# Nanobody replacements against a rhodanese-related sulfurtransferase

Target, a rhodanese-related sulfurtransferase from Actinomycetes: MTDREPNALDGLVNLRDLGGLPTEGEKTTRPGVLYRSDAPHAGDRVPEGMPQWPPKAVVDLRDTVEEEEREHPLAWSSSVHRIPVMEDLRSGAGRGTSLSLRALYEYLLDGASKRLLEVFRVAVDTEGPVLIHCAAGKDRTGVACALLMRAAGVRSDAVVADYVRTDRNMQHVLQRLDVSPVLPPGVEEAAVDELISAPAAAMEAVLARLDEHQGGAAGWLLAHGASRNEITRWQQRFLSTPE

Starting nanobody: QVQLQESGGGLVQAGGSLTLSCAVSGLKSSYTIVGWFRQAPGKEREFVAAILVKIGFTYYTDSVKGRFTISRDNAKNTVFLQMNSLKPEDTAVYYCAAVPPSDALLVLFFEKDGYWGQGTQVTVSS

Folding the sequences together gives this model.
Amino acid sequence: MTDREPNALDGLVNLRDLGGLPTEGEKTTRPGVLYRSDAPHAGDRVPEGMPQWPPKAVVDLRDTVEEEEREHPLAWSSSVHRIPVMEDLRSGAGRGTSLSLRALYEYLLDGASKRLLEVFRVAVDTEGPVLIHCAAGKDRTGVACALLMRAAGVRSDAVVADYVRTDRNMQHVLQRLDVSPVLPPGVEEAAVDELISAPAAAMEAVLARLDEHQGGAAGWLLAHGASRNEITRWQQRFLSTPE
Amino acid sequence: QVQLQESGGGLVQAGGSLTLSCAVSGLKSSYTIVGWFRQAPGKEREFVAAILVKIGFTYYTDSVKGRFTISRDNAKNTVFLQMNSLKPEDTAVYYCAAVPPSDALLVLFFEKDGYWGQGTQVTVSS
């Protein structure tokens, strides 16, 4: 049973500003810099509570075919960057691996580094809010946002806490996607529950992988082609000085 | 449009092996799952195995783990079910199904919003 208030089909249901998050240092993240959400639809109501709407830029992480070949709903006001993070992944790289969110997220980190670097650069180079989304705003969006947040030093527990907020939105997300989940006989309920949720353990695995990299998430970005100047500019843009 | 055609069914002795094929056309997204289901006489259709087609991640029902292997051939958009160590209780009509792309919940859509093949009979004699 979902927690429903107004009609979930009228607007974004997984939208949030990633401002106000604690970091490992003295600073917190600035509001109005990085937003995340489910996929916008034409006719969505204007969201309330955002420092600026529409965003200056939109990063759409979906495969090209998921867009139904129409103009992006925010293209009239935002610079839309189509960065399909799964289209360049090597076919068959997951052979022999059981389907799970952890396996999917590790596969994205290992195989989508070029596209994830493009996402980072849009965030660095945009003067104004950047919205990152996929279909649900959970999996591809969660990995991309985790990378950007950790590169700015957002605490790991805060990254996980933000990721798991999606779990409460998932029934509305499914409704907007026009999906009515039915558990097929022979599928374990726990495996299905994982795939339709935002479990902390899946994001913890992503963060462990980033933290194990030399230099953490910033090191990961440097190793994949980011410059030290870009890392510094991201931190300056995304972080505020405590008052 | 997604279309699915099963082949490879037949009669086989207990302990034997059989390979089913599912030719898939119209497959477009990295998130598309193709699955095998089966329906024995007098029983409900049940899930057997699934593959996330492009990436290759797999999931199996417990009764076939270690005996069945789902795989694919990118060049022909064909998904295979290799069935080894077959038992009489594996006798069923086997169906392949595909689920349209979705970010969140590929496994859940097989029954309602999926595309289904016509089925192929597998009979395992004792």
């Amino acid at each position: 049973m979902t927690d429903r208030e107004p009609n979930a089909l009228d607007g974004l249901v997984n939208l949030r500003d990633l401002g106000g998050l604690p970091t490992e240092g003295e600073k917190t993240t600035r509001p109005g810099v990085l937003y995340r959400s489910d996929a916008p639809h034409a006719g969505d109501r204007v969201p309330e509570g955002m420092p600026q709407w529409p965003p200056k830029a939109v990063v759409d992480l979906r495969d090209t075919v998921e867009e139904e070949e129409r103009e992006h709903p925010l293209a009239w006001s935002s610079s839309v960057h189509r960065i399909p993070v799964m289209e360049d992944l090597r076919s068959g790289a997951g052979r022999g691996t059981s389907l799970s969110l952890r396996a999917l997220y590790e596969y994205l980190l290992d195989g989508a580094s070029k596209r994830l670097l493009e996402v980072f650069r849009v965030a660095v180079d945009t003067e104004g809010p950047v919205l990152i989304h996929c279909a649900a705003g959970k999996d591809r969006t969660g990995v991309a946002c985790a990378l950007l947040m950790r590169a700015a030093g957002v605490r790991s527990d805060a990254v996980v806490a933000d990721y798991v907020r999606t779990d409460r939105n998932m029934q509305h997300v499914l409704q907007r996607l026009d999906v009515s989940p039915v558990l097929p006989p022979g599928v374990e309920e726990a495996a299905v529950d994982e795939l339709i949720s935002a479990p902390a353990a899946a994001m913890e695995a992503v963060l462990a992988r980033l933290d194990e990299h030399q230099g953490g998430a910033a090191g990961w970005l440097l190793a994949h082609g980011a410059s030290r100047n870009e890392i510094t500019r991201w931190q300056q843009r995304f972080l505020s000085t405590p008052e | 449009q997604v279309q699915l055609q099963e082949s490879g069914g037949g009669l086989v002795q207990a302990g034997g092996s059989l390979t089913l094929s599912c030719a898939v056309s119209g497959l477009k997204s990295s998130y598309t799952i193709v699955g095998w289901f089966r329906q024995a006489p007098g029983k409900e259709r049940e899930f057997v195995a699934a593959i996330l087609v492009k990436i290759g991640f797999t999931y199996y029902t417990d009764s076939v783990k270690g005996r069945f292997t789902i795989s694919r051939d990118n060049a022909k958009n064909t998904v295979f079910l290799q069935m080894n160590s077959l038992k009489p209780e594996d006798t069923a009509v086997y169906y392949c199904a595909a689920v349209p792309p979705s970010d969140a919940l590929l496994v859940l859509f097989f029954e309602k919003d999926g595309y289904w093949g016509q089925g192929t009979q597998v009979t395992v004699s004792s």

The nanobody's CDR2 follows target loop S91–L99, and CDR1 lies by target D63 and M86. CDR3 reaches target A135–R140 and a hydrophobic surface between L174 and I196, while the framework meets target P184–V187. Numbering is sequential along each chain, with no antibody scheme.

All structures and binding effects here come from computation, not experiment. Each design modifies the baseline, the best nanobody so far. Residues belong to the nanobody unless assigned to the target.

## 1. K54→G + I55→P + L105→S

K54 touches target E87, S91 and G92, I55 makes backbone hydrogen bonds with target A93 and G94, and L105 rests against target L174.

Predicted affinity is higher, and this becomes the baseline. G54 keeps the backbone bond to target G92, P55 bonds with target G94 and R95 and meets Y107, and S105 has no stable partner. Flexible glycine beside rigid proline may help CDR2 fit the target loop, though no replacement is isolated.

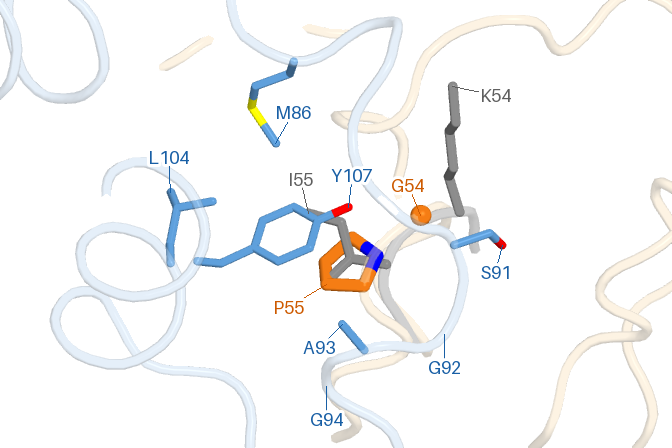
I55→P and K54→G near target G92, G94 and Y107, with old side chains gray, new ones orange and target residues blue. Here and below, any dashes link polar atoms that lie close in one sampled model; the text counts only contacts that most of the models share.

## 2. S102→M + D103→Q + V107→I

S102 grazes the target. D103 sits against target C134–A136 and forms a salt bridge with R140, and V107 contacts target L195 and I196.

The design has lower predicted affinity and is dropped. Q103 touches only target L177, while M102 and I107 make marginal contact. Losing the aspartate's polar interactions is a plausible cause.

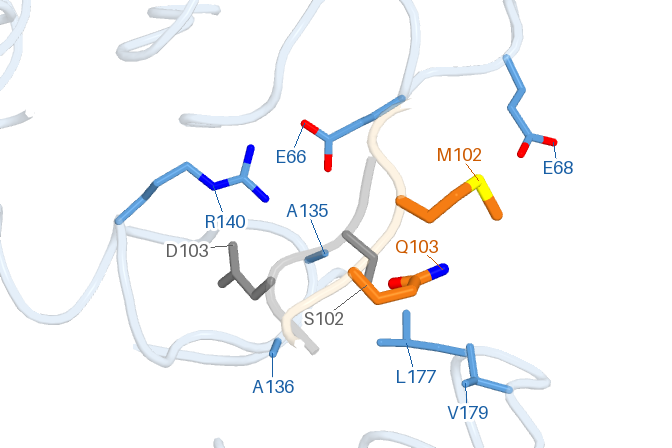
D103→Q and S102→M with target A135, A136, R140 and L177.

## 3. P100→R

P100, in CDR3, has no lasting contact with the target.

Predicted affinity is essentially unchanged, so the baseline stays. R100 hydrogen-bonds to the backbone of target V65, but S29, Y31 and L52 lose some packing, which may cancel the gain.

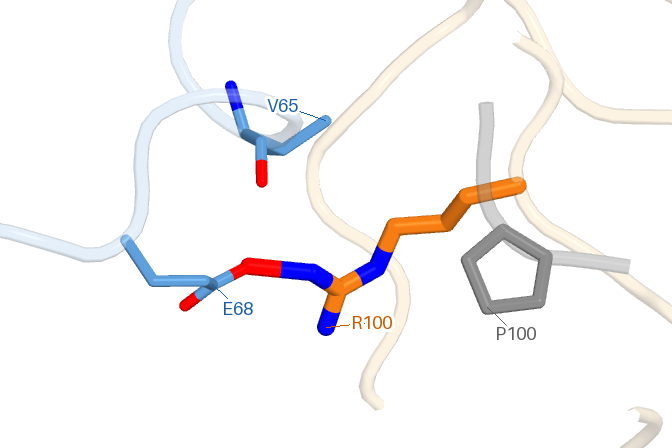
P100→R with target V65 and E68.

## 4. Y31→N + P55→F + V107→I

Y31 lies against target M86, L104 and R140 and bonds to D139. P55 holds target G94, R95 and Y107, and V107 meets target L195 and I196.

Predicted affinity is far lower, and the baseline stands. No reliable binding arrangement emerges, so contacts cannot explain the loss.

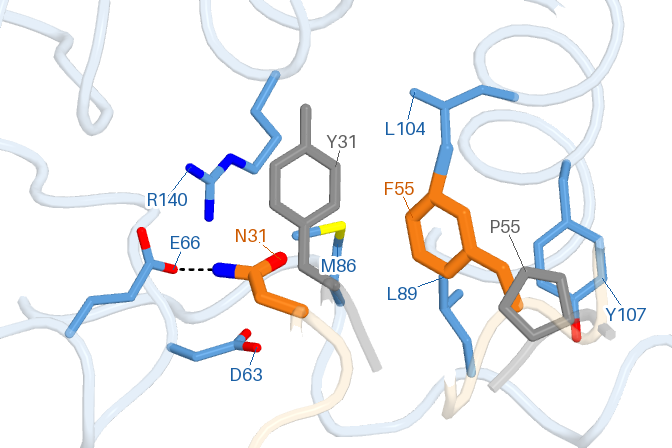
P55→F and Y31→N with target M86, L104, Y107 and R140.

## 5. Y31→L + S102→F + A104→I

Y31 touches target M86, L104, D139 and R140, whereas S102 and A104 in CDR3 only brush the target.

Higher predicted affinity makes this the baseline. L31 retains target M86, I104 takes over target L104 and D139, and F102 hardly engages. The larger hydrophobic side chain at 104 may fill space the tyrosine vacates, making up for lost CDR1 hydrogen bonds.

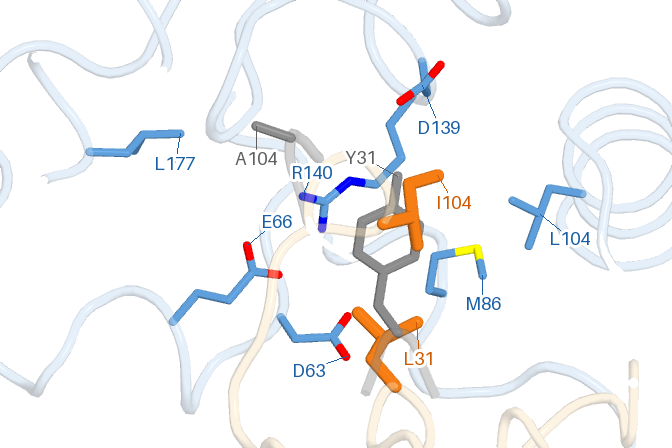
Y31→L and A104→I with target M86, L104 and D139.

## 6. G54→A + L108→T

G54 shares a backbone bond with target G92, and L108 leans on target V192.

The pair is discarded, with far lower predicted affinity. A54 keeps the bond and adds one to target S91, but T108 only skims target P184. Lost hydrophobic packing, strain from replacing glycine, or both could be responsible.

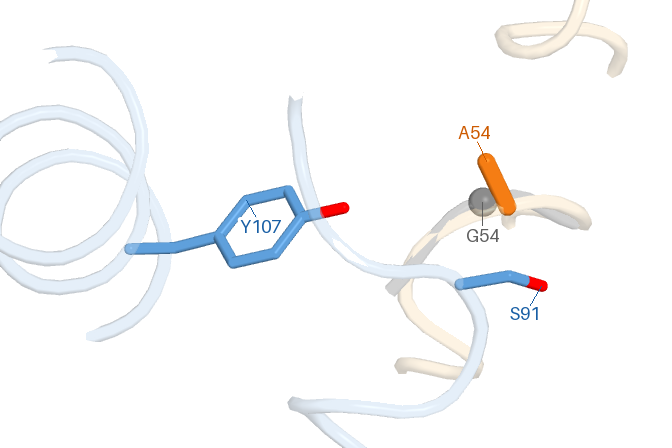
G54→A with target S91 and Y107.

## 7. P100→R + K112→Q

In CDR3, P100 has no steady partner and K112 lightly touches target D178 and S180.

Predicted affinity comes out higher, and both replacements join the baseline. Q112 bonds to the backbone of those target residues, and S105 gains bonds to target K138 and L195. R100 makes no stable contact and was neutral on an earlier baseline, so glutamine is the likelier contributor.

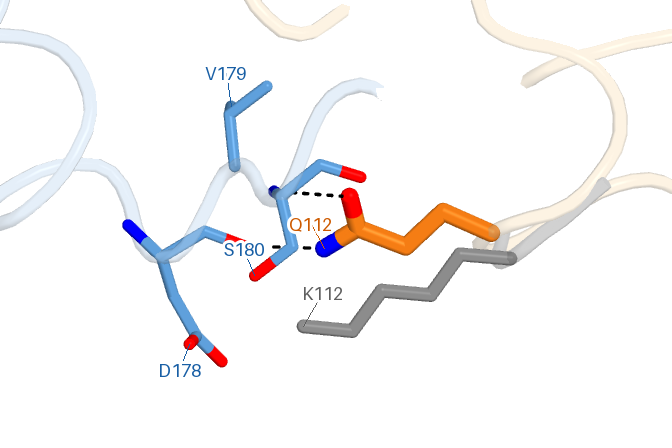
K112→Q with target D178, V179 and S180.

## 8. G54→S + I104→L + Q112→K

G54 bonds with target G92, I104 contacts target M86, D139 and R140, and Q112 bonds to target D178 and S180.

This design has much lower predicted affinity and is set aside. S54 and K112 lose those bonds, and the new leucine shifts onto target L104. Loosening CDR2 and CDR3 together probably accounts for the drop.

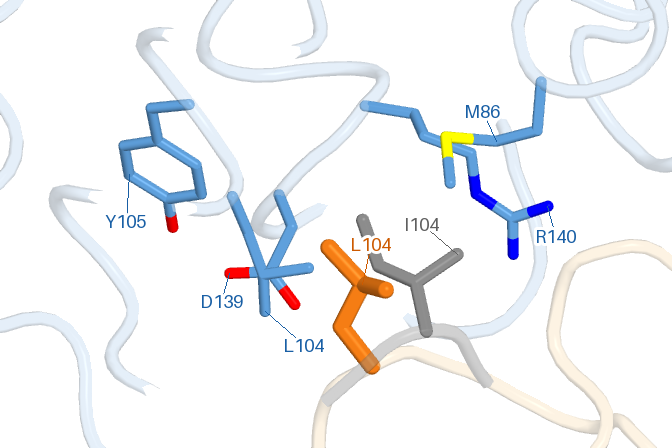
I104→L with target M86, L104, D139 and R140.

## 9. G56→W + S105→D

G56 skims target G94–T97, while S105 hydrogen-bonds to target K138, D139 and the L195 backbone.

With predicted affinity far lower, neither replacement is kept. The nanobody cannot be placed with confidence, so crowding by tryptophan and repulsion between the new aspartate and target D139 are only guesses.

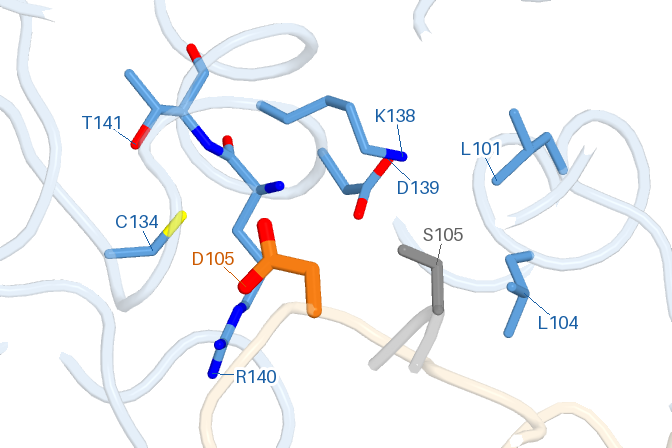
S105→D laid onto the baseline's pose, with target K138, D139 and R140.

## 10. V99→D

V99, near the start of CDR3, makes no persistent target contact.

This replacement alone gives higher predicted affinity and enters the baseline. D99 has no steady partner either, but S30 gains contacts with target D63 and M86 while some others fade. The contacts offer no direct explanation; an indirect shift in the loops is possible.

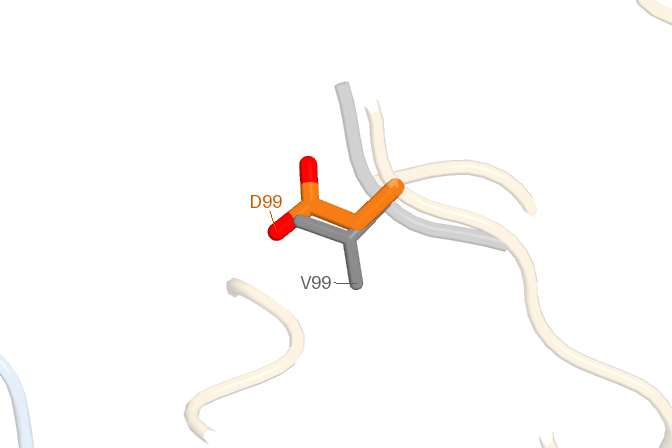
V99→D, with no target residue near enough to draw.

## 11. G56→L + F57→V

G56 lies lightly on the target loop, and F57 nestles among target G94, T97, L99, A103, L104 and Y107.

Predicted affinity is much lower, leaving the baseline in place. V57 reaches only target T97 and L99. L56 adds a backbone bond to target T97, but G54 and P55 lose bonds to target G92–G94. Valine seems too short to replace the ring, and leucine may displace the loop.

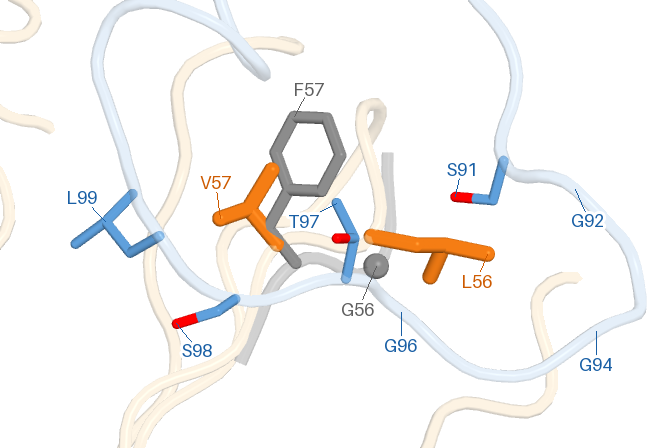
F57→V and G56→L with target G92, T97 and L99.

## 12. P55→L + T58→M + Y59→L

P55 holds target A93–R95 and Y107, and T58 pairs with the backbone of target T97 and L99. Y59 touches target V187 and A191 and bonds to the E188 backbone.

Far lower predicted affinity rules this design out. M58 preserves the pairing, but L55 loses target R95 and Y107, and L59 merely grazes target A191. The cost probably arises at position 55, 59 or both.

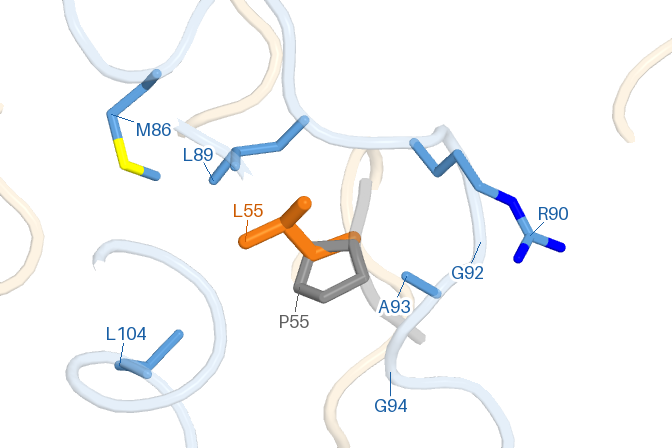
P55→L with target L89, A93 and G94.

## 13. P55→V + F102→R + L108→P

P55 engages target A93–R95 and Y107, F102 brushes target A135, R140 and L177, and L108 sits among target L99, V187, V192 and L195.

The baseline is retained, as predicted affinity is far lower. Of their former partners, V55 keeps only target G94 and P108 only target L195. These losses apparently outweigh R102's new contacts with target D178 and V179.

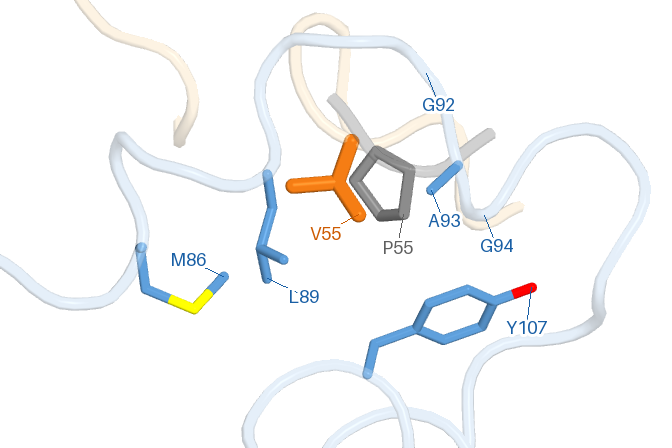
P55→V with target L89, G94 and Y107.

## 14. D103→E + I104→K

D103 now touches target A135 and bonds to the A136 backbone, near the like-charged D139. I104 rests against target L104 and D139.

Predicted affinity is lower, and the pair is dropped. E103 gains backbone bonds and a salt bridge to target R140, and K104 forms one with target E68. These seem not to repay the loss of isoleucine packing and of S30's contacts.

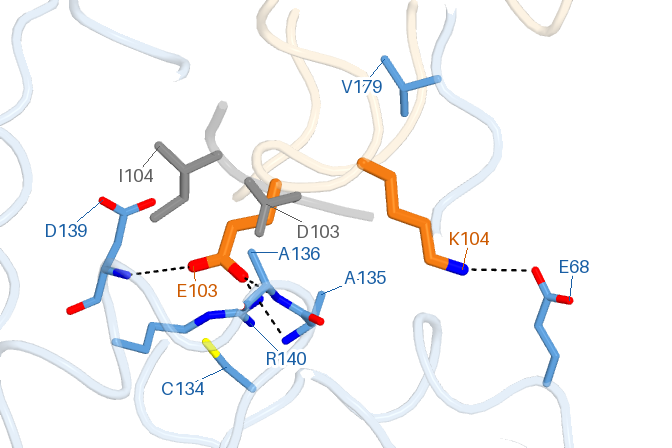
D103→E and I104→K with target E68, D139 and R140.

## 15. P55→K + F102→Y + D103→L

P55 lies along target A93–R95, F102 makes glancing contact, and D103 holds target A135 and A136.

The result is much lower predicted affinity, and nothing carries forward. The modelled complex is too uncertain to show which contacts are responsible.

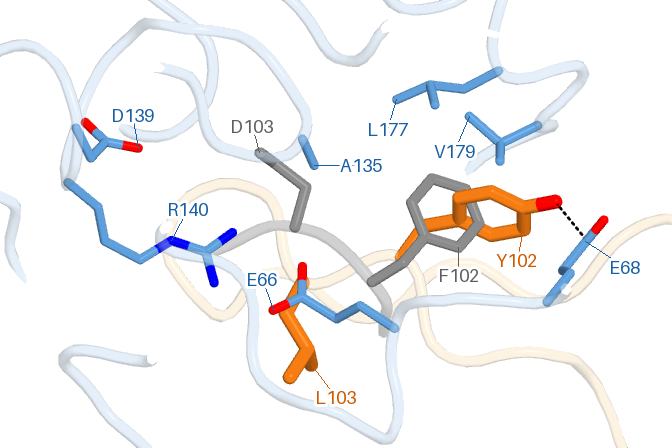
D103→L and F102→Y with target A135, D139 and R140.

## 16. G56→T + F57→M

G56 grazes target G94–T97, and F57 bridges that loop and the helix bearing target A103, L104 and Y107.

Predicted affinity ends up lower, so the baseline holds. T56 bonds to target T97, and M57 keeps target L99, A103 and L104 but loses G94, T97 and Y107. Methionine may replace the ring more fully than valine does, although position 56 also differs between those designs.

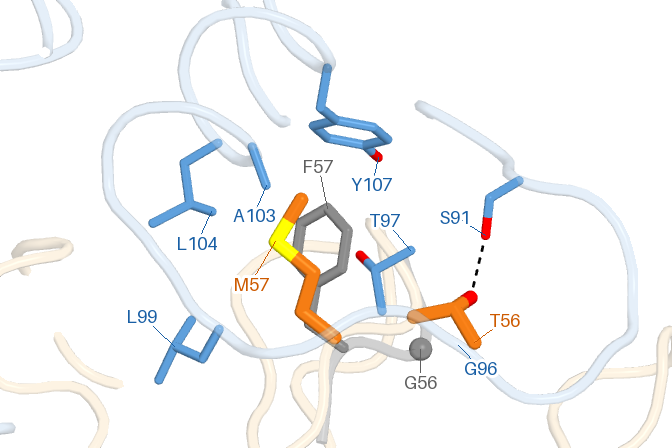
F57→M and G56→T with target T97, L99, L104 and Y107.

## 17. D103→R + L106→S + L108→A

D103 contacts target A135 and A136. L106 covers target L174, V179 and P181, and L108 meets target L99, V187, V192 and L195.

Predicted affinity is far lower, and the design is discarded. R103 moves to target D178 and V179, while S106 and A108 have no stable contacts. The small side chains probably leave the hydrophobic surface uncovered, and arginine may fit poorly beside target R140.

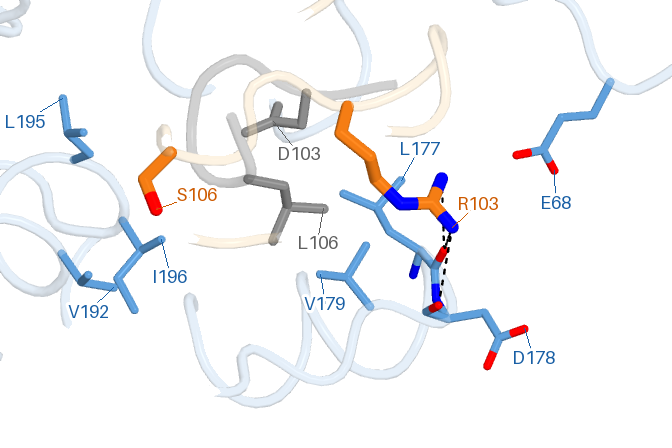
D103→R and L106→S with target D178, V179 and L195.

## What the predictions favor

Design 10 is the best overall, with far higher predicted affinity than the start and a confidently modelled interface. It carries Y31→L + K54→G + I55→P + V99→D + P100→R + S102→F + A104→I + L105→S + K112→Q.

Final nanobody: QVQLQESGGGLVQAGGSLTLSCAVSGLKSSLTIVGWFRQAPGKEREFVAAILVGPGFTYYTDSVKGRFTISRDNAKNTVFLQMNSLKPEDTAVYYCAADRPFDISLVLFFEQDGYWGQGTQVTVSS

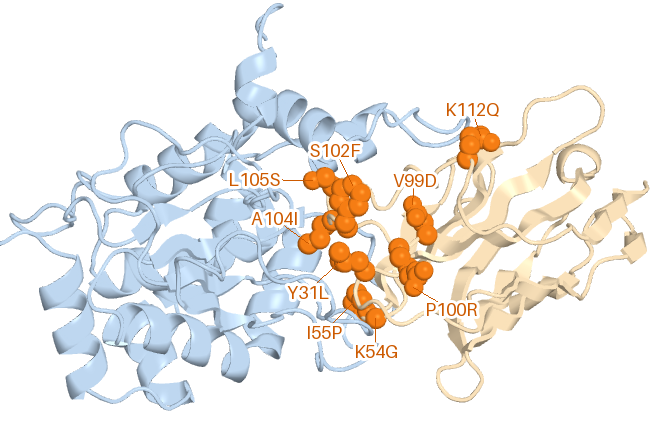
The final complex, with the target pale blue, the nanobody pale orange and side chains that differ from the start as orange spheres.

Most replacements come in groups, so preferences at single positions are largely inferred. In CDR2, the predictions favor G54, P55 and G56 along the target loop, with aromatic F57 and Y59 for packing and position 58 pairing through its backbone. Framework F37 and F47 meet target P184–V187 but are never varied.

In CDR3, they favor hydrophobic side chains at 104, 106 and 108, a short acid at 103, and neutral hydrogen-bonding groups at 105 and 112. Aspartate at 99 helps without steady contact. In CDR1, S30 and L31 cover target D63 and M86.

The predictions argue against enlarging the CDR2 glycines, replacing P55, shrinking F57 or the CDR3 leucines, and placing charge at 104 or 105. In these designs, extra hydrogen bonds and salt bridges tend not to compensate for lost hydrophobic packing.